Sequence variants of a minibinder against a Roadblock/LC7 domain-containing protein

The target is a Roadblock/LC7 domain-containing protein from Methanomicrobiaceae.

Target sequence: MLPEGRGVANLKGPYKELIEFTGEIIAGVSARGPNGEGYLLIEKGTPAVAQYNENGTDLRGNDAIIFFREQPHLEYTVSSYTESELRTVITHSIRNKWLVDYASLPDEDETALSEDEKLDRILRQPGVIAVSSFYEGFPVNSRGNGDFEHVAAIAEDLLRAGAKISDDLEIGLLEQIILETPEGKCILAPFGDLFLVVLTSTGANLGLIRLAIKGVQ

Starting binder sequence: MRKSYKERRKDVEKLLRKLLAAHGIDVKGKTVKVVPIPKDGNIQGPKNLDPKGIRVYFYAPKAAKVLGQ

Computed backbone of the complex, before any changes:
Amino acid sequence: MLPEGRGVANLKGPYKELIEFTGEIIAGVSARGPNGEGYLLIEKGTPAVAQYNENGTDLRGNDAIIFFREQPHLEYTVSSYTESELRTVITHSIRNKWLVDYASLPDEDETALSEDEKLDRILRQPGVIAVSSFYEGFPVNSRGNGDFEHVAAIAEDLLRAGAKISDDLEIGLLEQIILETPEGKCILAPFGDLFLVVLTSTGANLGLIRLAIKGVQ
Amino acid sequence: MRKSYKERRKDVEKLLRKLLAAHGIDVKGKTVKVVPIPKDGNIQGPKNLDPKGIRVYFYAPKAAKVLGQ
């Protein structure tokens, strides 16, 4: 059983901000994402313990840290630990193979994709014409050839209508909207705190493109 | 009393026609269909797509009931 500690903060954002926040404390951290939850022990900005369970897949130690580095936005609940609580967590983590081997951990820049690199990876898929991230109907970062302000307006309207449509048709938790027209295809998907719009030719393989979108989340 | 599922689906398709037309997408003379994507997420693409039609897919991979849609 992991110690509760003394609650300090709730943070929502990238792993780097969590590391910076915990620079002066011993922190036990609960992590929660859309598809899972996990735990970190951070000793004055240095991760010592990590675990994350994503849809039944258990990531431990260095594998979990690499996962956290790749997440643009998670919810972190930070608690301060005493030295006694730290030792308790370390002992538990040895048994569960959650220890981080910091010396063998890849440099952060080697494992993290920038937003630009994520968009470029999707753009390279056959049939993709343009990729853009959007916030509240405005393009934030765009690649390829498109009228991104017009596309953003359509995407915002579809997303706003999507909540009503999902309720009316009893679809459940709506994750993606795909528009197919004789002129081409458009995929709208969540992208951290933003939304991603992918424009494609009519012949594009939606399955491969959706897999690429999932791969950069 | 809530409208039948069939009526609600028609209302959604009417809403989408209006929305798409407002953004300059040519919907005149074309079918507009709402297609729930099944739980398993298989979207090979329907092989018999109307080449002049418009389809809007809604993908809900978790716990969603998509039968009869």
């Amino acid at each position: 059983m992991l110690p509760e500690g003394r609650g300090v903060a709730n943070l929502k954002g990238p792993y780097k901000e969590l590391i910076e926040f915990t620079g002066e404390i011993i922190a036990g951290v609960s992590a929660r994402g859309p598809n899972g939850e996990g735990y970190l022990l951070i000793e004055k900005g240095t991760p010592a313990v990590a675990q994350y369970n994503e849809n039944g897949t258990d990531l431990r130690g260095n594998d979990a840290i690499i996962f956290f580095r790749e997440q643009p936005h998670l919810e972190y609940t930070v608690s301060s630990y005493t030295e006694s609580e730290l030792r308790t967590v370390i002992t538990h983590s040895i048994r569960n193979k959650w220890l981080v081997d910091y010396a063998s951990l890849p440099d952060e820049d080697e494992t993290a994709l920038s937003e630009d690199e994520k968009l470029d990876r999707i753009l390279r898929q056959p049939g993709v014409i343009a990729v853009s991230s959007f916030y509240e109907g405005f393009p934030v970062n765009s690649r390829g050839n498109g009228d991104f302000e017009h596309v953003a307006a359509i995407a915002e309207d579809l997303l706003r209508a999507g909540a009503k449509i999902s309720d009316d048709l009893e679809i459940g938790l709506l994750e993606q909207i795909i528009l197919e027209t004789p002129e081409g295809k458009c995929i709208l998907a969540p992208f951290g705190d933003l939304f991603l719009v992918v424009l494609t030719s009519t012949g594009a393989n939606l399955g491969l493109i959706r897999l690429a979108i999932k791969g950069v989340q | 009393m809530r409208k039948s599922y069939k009526e609600r689906r028609k209302d959604v398709e009417k809403l989408l026609r209006k929305l798409l037309a407002a953004h300059g997408i040519d919907v005149k003379g074309k079918t507009v269909k709402v297609v729930p994507i099944p739980k398993d997420g298989n979207i090979q693409g329907p092989k018999n797509l109307d080449p002049k039609g418009i389809r809007v897919y809604f993908y809900a991979p978790k716990a969603a009931k998509v039968l009869g849609q």

All structures and changes in binding described here are computed predictions, and none has been checked by experiment.

1. The first candidate carries K39A+F58L. Binder Lys39 lies in a loop with no stable target contact, while Phe58, on strand 2, rests against target Ile165, Ile171, Leu174 and Ile177. The pair is predicted to strengthen binding greatly, and the candidate becomes the parent sequence. Leu58 keeps these neighbours except Ile165, Ala39 remains free, and binder Lys30 now meets target Pro182. Leucine may fit this aliphatic patch more easily than a rigid ring, although the two swaps are not tested separately.

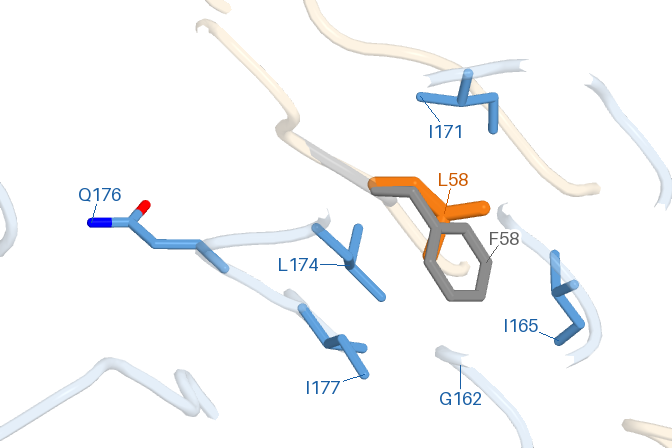
F58L beside target Ile165, Ile171, Leu174 and Ile177, with the old side chain in gray, the new one in orange and target residues in blue. The close-ups each come from a single predicted structure, whose polar contacts are dashed; only those that persist from model to model count as bonds in the text.

2. Y5I+L16K changes helix 1 of the binder, where Tyr5 touches target Leu169 and Leu16 touches target Ile165. This candidate is predicted to bind far worse and is set aside. It cannot be placed reliably on the target, so its contacts are unknown. Burying a lysine charge beside Ile165 would plausibly be costly, but losing the tyrosine ring may also matter.

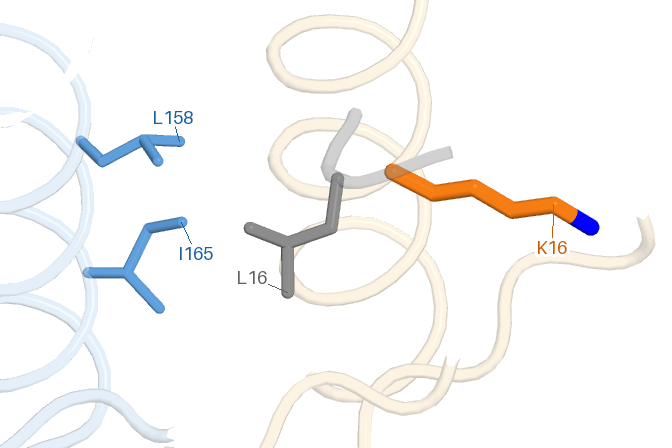
L16K with target Leu158 and Ile165.

3. L20Q+H23F alters the same helix further along. Binder Leu20 contacts target Leu179, while His23 lies against target Ala153 and Ile154 and hydrogen-bonds to Asp157 and, through the backbone, to His150. The swaps are predicted to be severely damaging, and the parent sequence stands. Gln20 has no lasting partner, and Phe23 sits among target Val151, Cys186 and Leu199. Binder Leu15, Leu19 and Ala22 gain contacts as Arg8, Val12 and Leu16 lose some, which suggests that removing a nonpolar anchor and a polar one together shifts the helix into a poorer position.

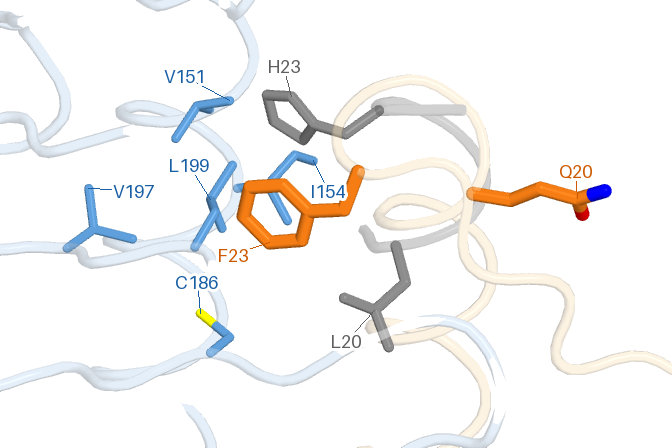
L20Q+H23F near target Val151, Ile154, Cys186 and Leu199, with the old binder overlaid on the new pose.

4. In L19A+I43Y, the swaps replace binder Leu19, which lies along target Asp157 and Leu158, and loop residue Ile43, which meets target Leu206 and Arg210. Predicted binding is about the same, and neither swap is kept. Ala19 only grazes the target, while Tyr43 touches target Leu206 and hydrogen-bonds to Glu180. Binder Leu20, Ile25 and Ala39 pick up contacts, but Tyr5, Arg8 and Val12 lose their hold on target Asp168 and Leu169, so gains and losses may cancel.

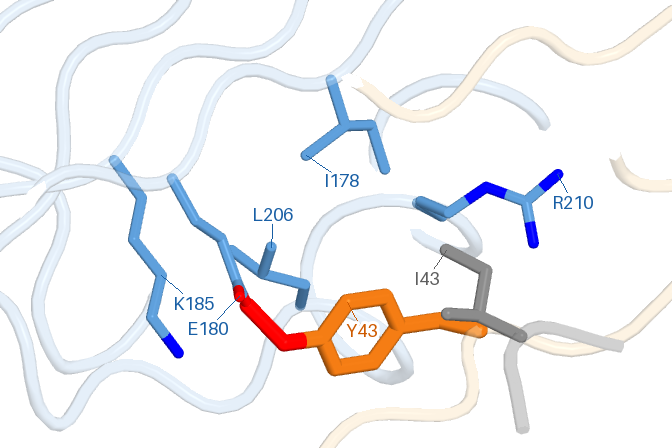
I43Y with target Glu180, Leu206 and Arg210.

5. A60F enlarges a strand 2 residue of the binder that sits against target Ile171 and Gly172. The swap is predicted to weaken binding and is dropped. Phe60 still reaches Ile171 but no longer Gly172. The ring gains no new partner, and a methyl group probably lets the strand approach this target loop more closely.

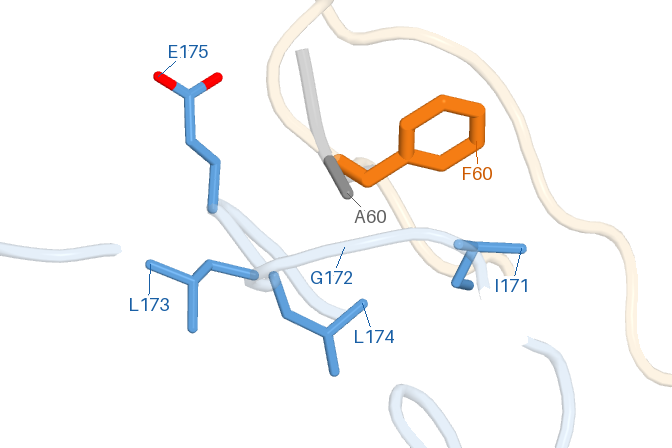
A60F beside the target loop from Ile171 to Glu175.

6. L16M+L58Y replaces two binder leucines: Leu16, next to target Ile165, and Leu58, next to target Ile171, Leu174 and Ile177. The candidate is predicted to bind worse, so both leucines stay. Met16 turns to target Leu158, and Tyr58 meets target Ile165, Leu169 and Ile171 while leaving Leu174 and Ile177. Binder Val12 also loses target Leu169. A bulky ring with a hydroxyl may suit this nonpolar patch poorly, though methionine could share the cost.

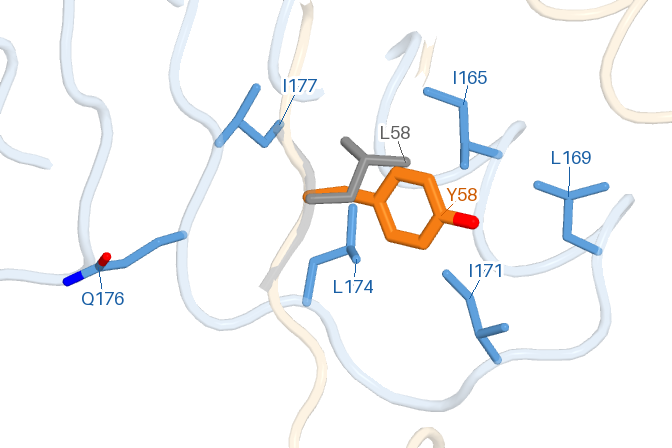
L58Y among target Ile165, Leu169, Ile171, Leu174 and Ile177.

7. L19I moves the side-chain branch at a binder helix position that contacts target Asp157 and Leu158. It is predicted to be tolerated, with no clear gain, and the parent sequence is retained. Ile19 only skims target Asp157, Leu158 and Ala161. Together with the alanine in candidate 4, this suggests that a close fit at position 19 contributes little.

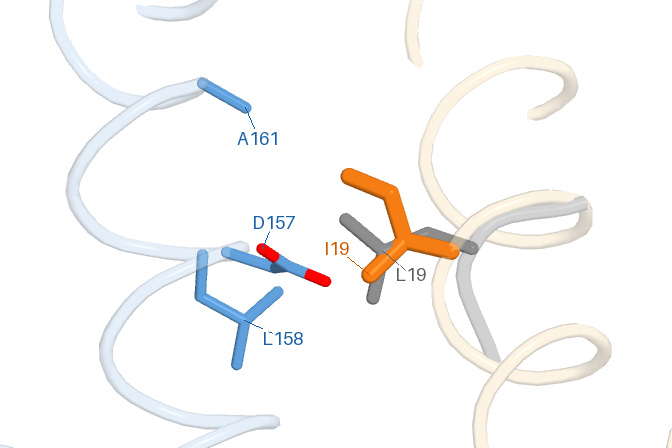
L19I with target Asp157, Leu158 and Ala161.

8. K62D reverses the charge of a binder loop residue that only brushes target Gly172. The swap is predicted to be advantageous and enters the parent sequence. Asp62 forms a main-chain hydrogen bond with target Ile171 and settles against Ile171 and Gly172. Binder Pro36 also reaches Ile171, and Leu58 gains target Ile165. No salt bridge to Asp62 appears, so the benefit probably comes from closer seating of the loop.

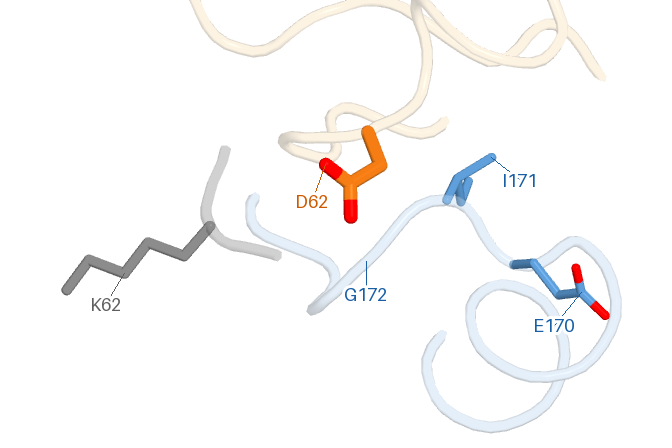
K62D near target Glu170, Ile171 and Gly172, with the old binder overlaid on the new pose.

9. R8A+D62A removes two charged binder side chains. Arg8 donates a hydrogen bond to the backbone of target Asp168, and Asp62 adjoins target Ile171 and Gly172. Binding is predicted to weaken, and the candidate is not carried forward. Ala8 touches Asp168 without the hydrogen bond, while Ala62 keeps the main-chain bond to Ile171 but loses Gly172. That bond therefore does not require aspartate, and the cost may lie in the missing arginine bond, the looser loop contact or both.

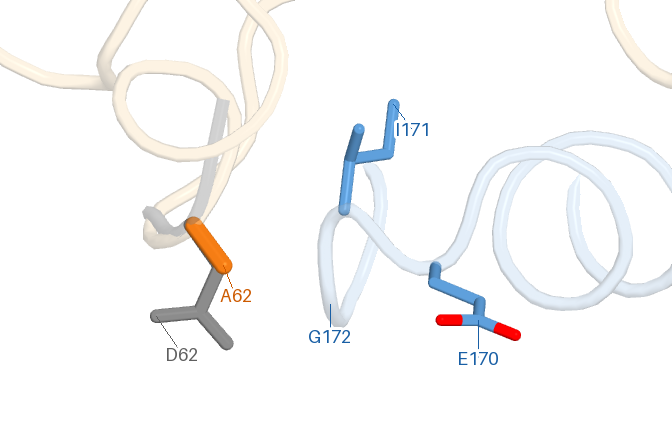
D62A with target Glu170, Ile171 and Gly172.

10. I43E puts an acid in place of binder Ile43, which has no persistent target contact in the current parent sequence. Predicted binding is essentially unchanged, and isoleucine stays. Glu43 finds no partner either, as would be expected if the side chain can remain in solvent.

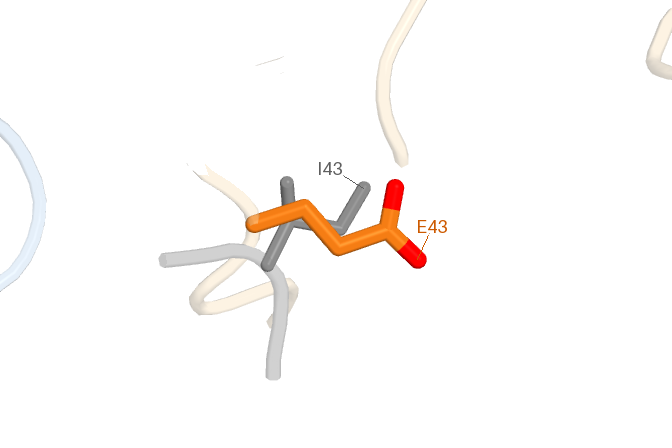
I43E, with no target residue near enough to be drawn.

11. I43V+L58Y shortens the same free loop residue and replaces binder Leu58, now surrounded by target Ile165, Ile171, Leu174 and Ile177. This candidate is predicted to bind much worse and is discarded. Val43 meets target Ile178 and Arg210, Tyr58 trades target Ile171 for Gly162, and binder Arg2 loses its salt bridge to target Glu170. Tyrosine is the likelier cause, since it also features in candidate 6 and position 43 accepts other residues, but it is never tested alone.

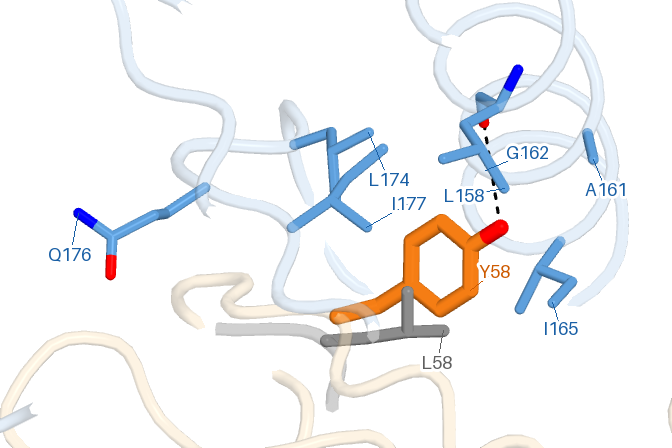
L58Y with target Gly162, Ile165, Leu174 and Ile177.

12. V12A+Y59F trims two binder side chains. Val12, on helix 1, touches target Ile165 and Leu169. Tyr59, on strand 2, pairs its backbone with target Glu175 and Gln176 and lays its ring across Gln176, Ile178 and Arg210. The combination is predicted to bind better and becomes the parent sequence. Ala12 retains only Ile165, Phe59 preserves the tyrosine's contacts, and binder Leu58 loses target Ile171. The hydroxyl appears dispensable, but the contacts do not explain the gain or assign it to either swap.

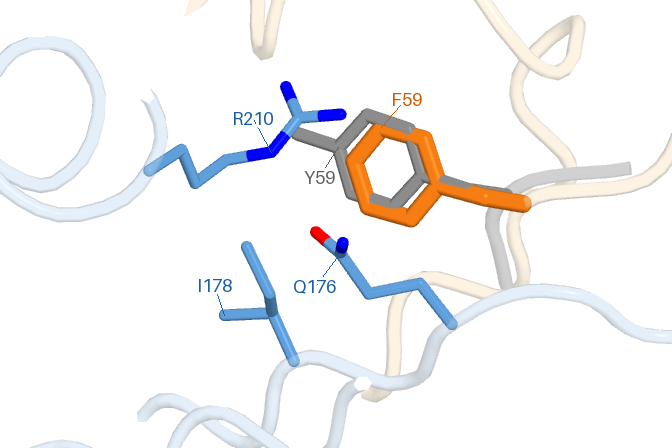
Y59F against target Gln176, Ile178 and Arg210.

13. R2I+D26E affects two binder loop residues: Arg2, which forms a salt bridge with target Glu170, and Asp26, which sits near the like charge of target Glu183. The pair is predicted to be neutral and is not adopted. Neither new residue holds a target contact. Relief of repulsion may offset the lost salt bridge, or both interactions may count for little.

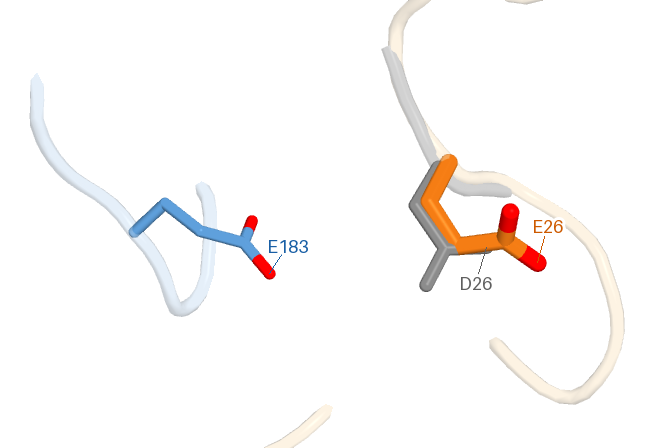
D26E with target Glu183.

14. F59D+D62K replaces the binder ring that covers target Gln176, Ile178 and Arg210, and restores lysine where Asp62 meets target Ile171 and Gly172. The candidate is predicted to bind about as well as the parent sequence, which is kept. However, it docks differently, with Asp59 only grazing target Pro182 and Lys62 grazing target Glu183. The result therefore says little about whether these swaps suit the original binding mode.

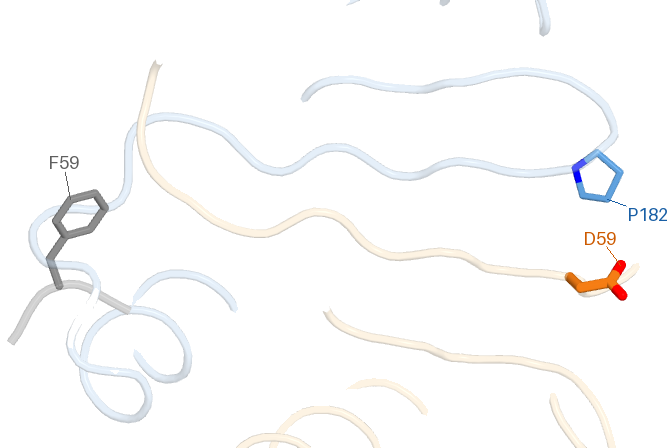
F59D near target Pro182, with the old binder overlaid on the new pose.

15. I43F introduces a ring at binder Ile43, which in this parent sequence lies against target Ile178 and Leu206. The swap is predicted to be tolerated without benefit and is left out. Phe43 keeps the same partners, while binder Ala39 gains target Glu175 and Gly41 loses its backbone hydrogen bond to target Arg210. The loop seems able to adjust around the extra bulk.

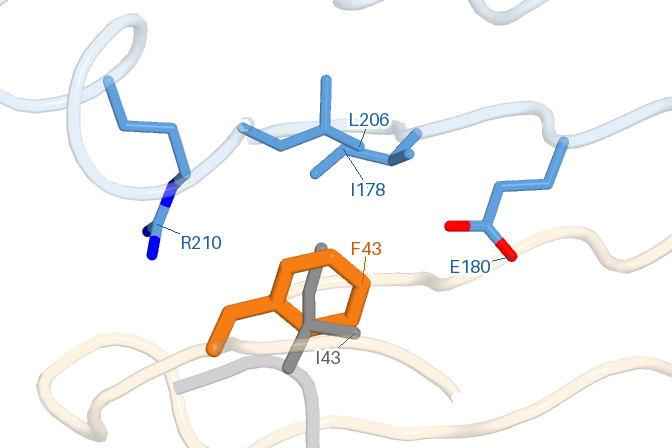
I43F with target Ile178, Glu180, Leu206 and Arg210.

16. A60R places a long, charged side chain at binder Ala60, next to target Ile171. It is predicted to be damaging, and alanine is retained. Arg60 still touches Ile171, but binder Pro61 moves from target Gly172 to Leu173, and Asp62 loses both its main-chain bond and its packing with Ile171. As with phenylalanine, a large residue here probably disturbs the close approach to the target loop.

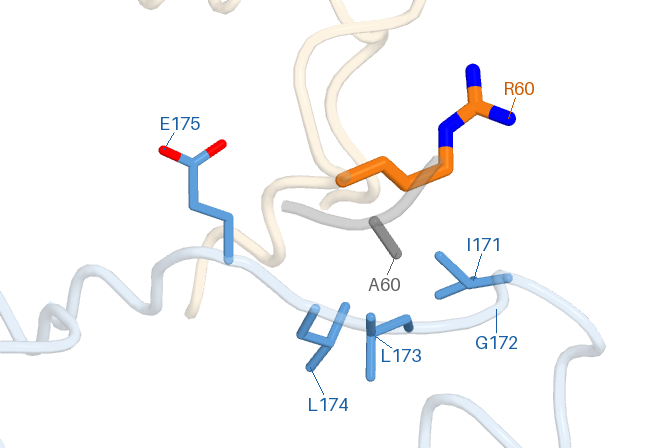
A60R beside target Ile171, Gly172, Leu173, Leu174 and Glu175.

17. I54V+F59D changes two residues on binder strand 2. Ile54 contacts target Thr181, and Phe59 spans target Gln176, Ile178 and Arg210. The swaps are predicted to weaken binding and are not kept. Val54 still meets Thr181. Asp59 preserves the backbone pairing and forms a salt bridge with Arg210, but it gives up Ile178 and brings its charge close to target Glu175. The salt bridge probably cannot repay the lost nonpolar cover and added repulsion, although the smaller valine may contribute.

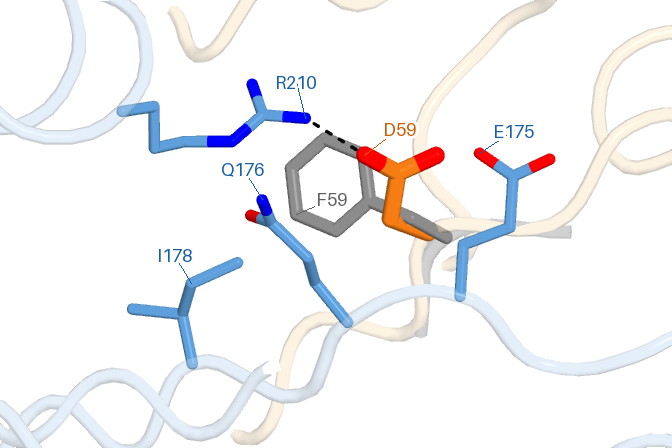
F59D with target Glu175, Gln176, Ile178 and Arg210.

The best design overall is candidate 12, which carries V12A+K39A+F58L+Y59F+K62D and is predicted to bind far better than the starting binder, with a confidently modelled interface.

Final binder sequence: MRKSYKERRKDAEKLLRKLLAAHGIDVKGKTVKVVPIPADGNIQGPKNLDPKGIRVYLFAPDAAKVLGQ

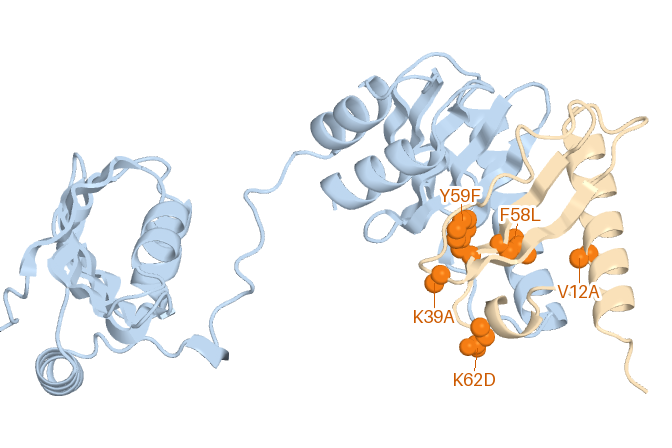
The final complex, with the target in pale blue, the binder in pale orange and the side chains that differ from the start as orange spheres.

The predictions favor a binder that pairs strand 2 with the target strand from Glu175 to Glu180, using the backbones of binder Arg55, Tyr57 and Phe59. On that strand they favor leucine at position 58, facing target Ile165, Leu174 and Ile177, an aromatic ring at 59, covering target Ile178 and Arg210, and a small residue at 60. The following loop should lie close to target Ile171, with aspartate preferred over lysine at binder position 62.

On helix 1, the favored designs keep nonpolar Leu16 and Leu20 against target Ile165 and Leu179, and hydrogen bonds from binder Arg8 and His23 to target Asp168 and Asp157, although the evidence for these comes from paired swaps. Binder positions 19 and 43 appear permissive. The predictions argue against bulk at position 60 and, less directly, against tyrosine at 58, an acid at 59 in this binding mode, phenylalanine at 23, and charged or polar side chains at 16 and 20.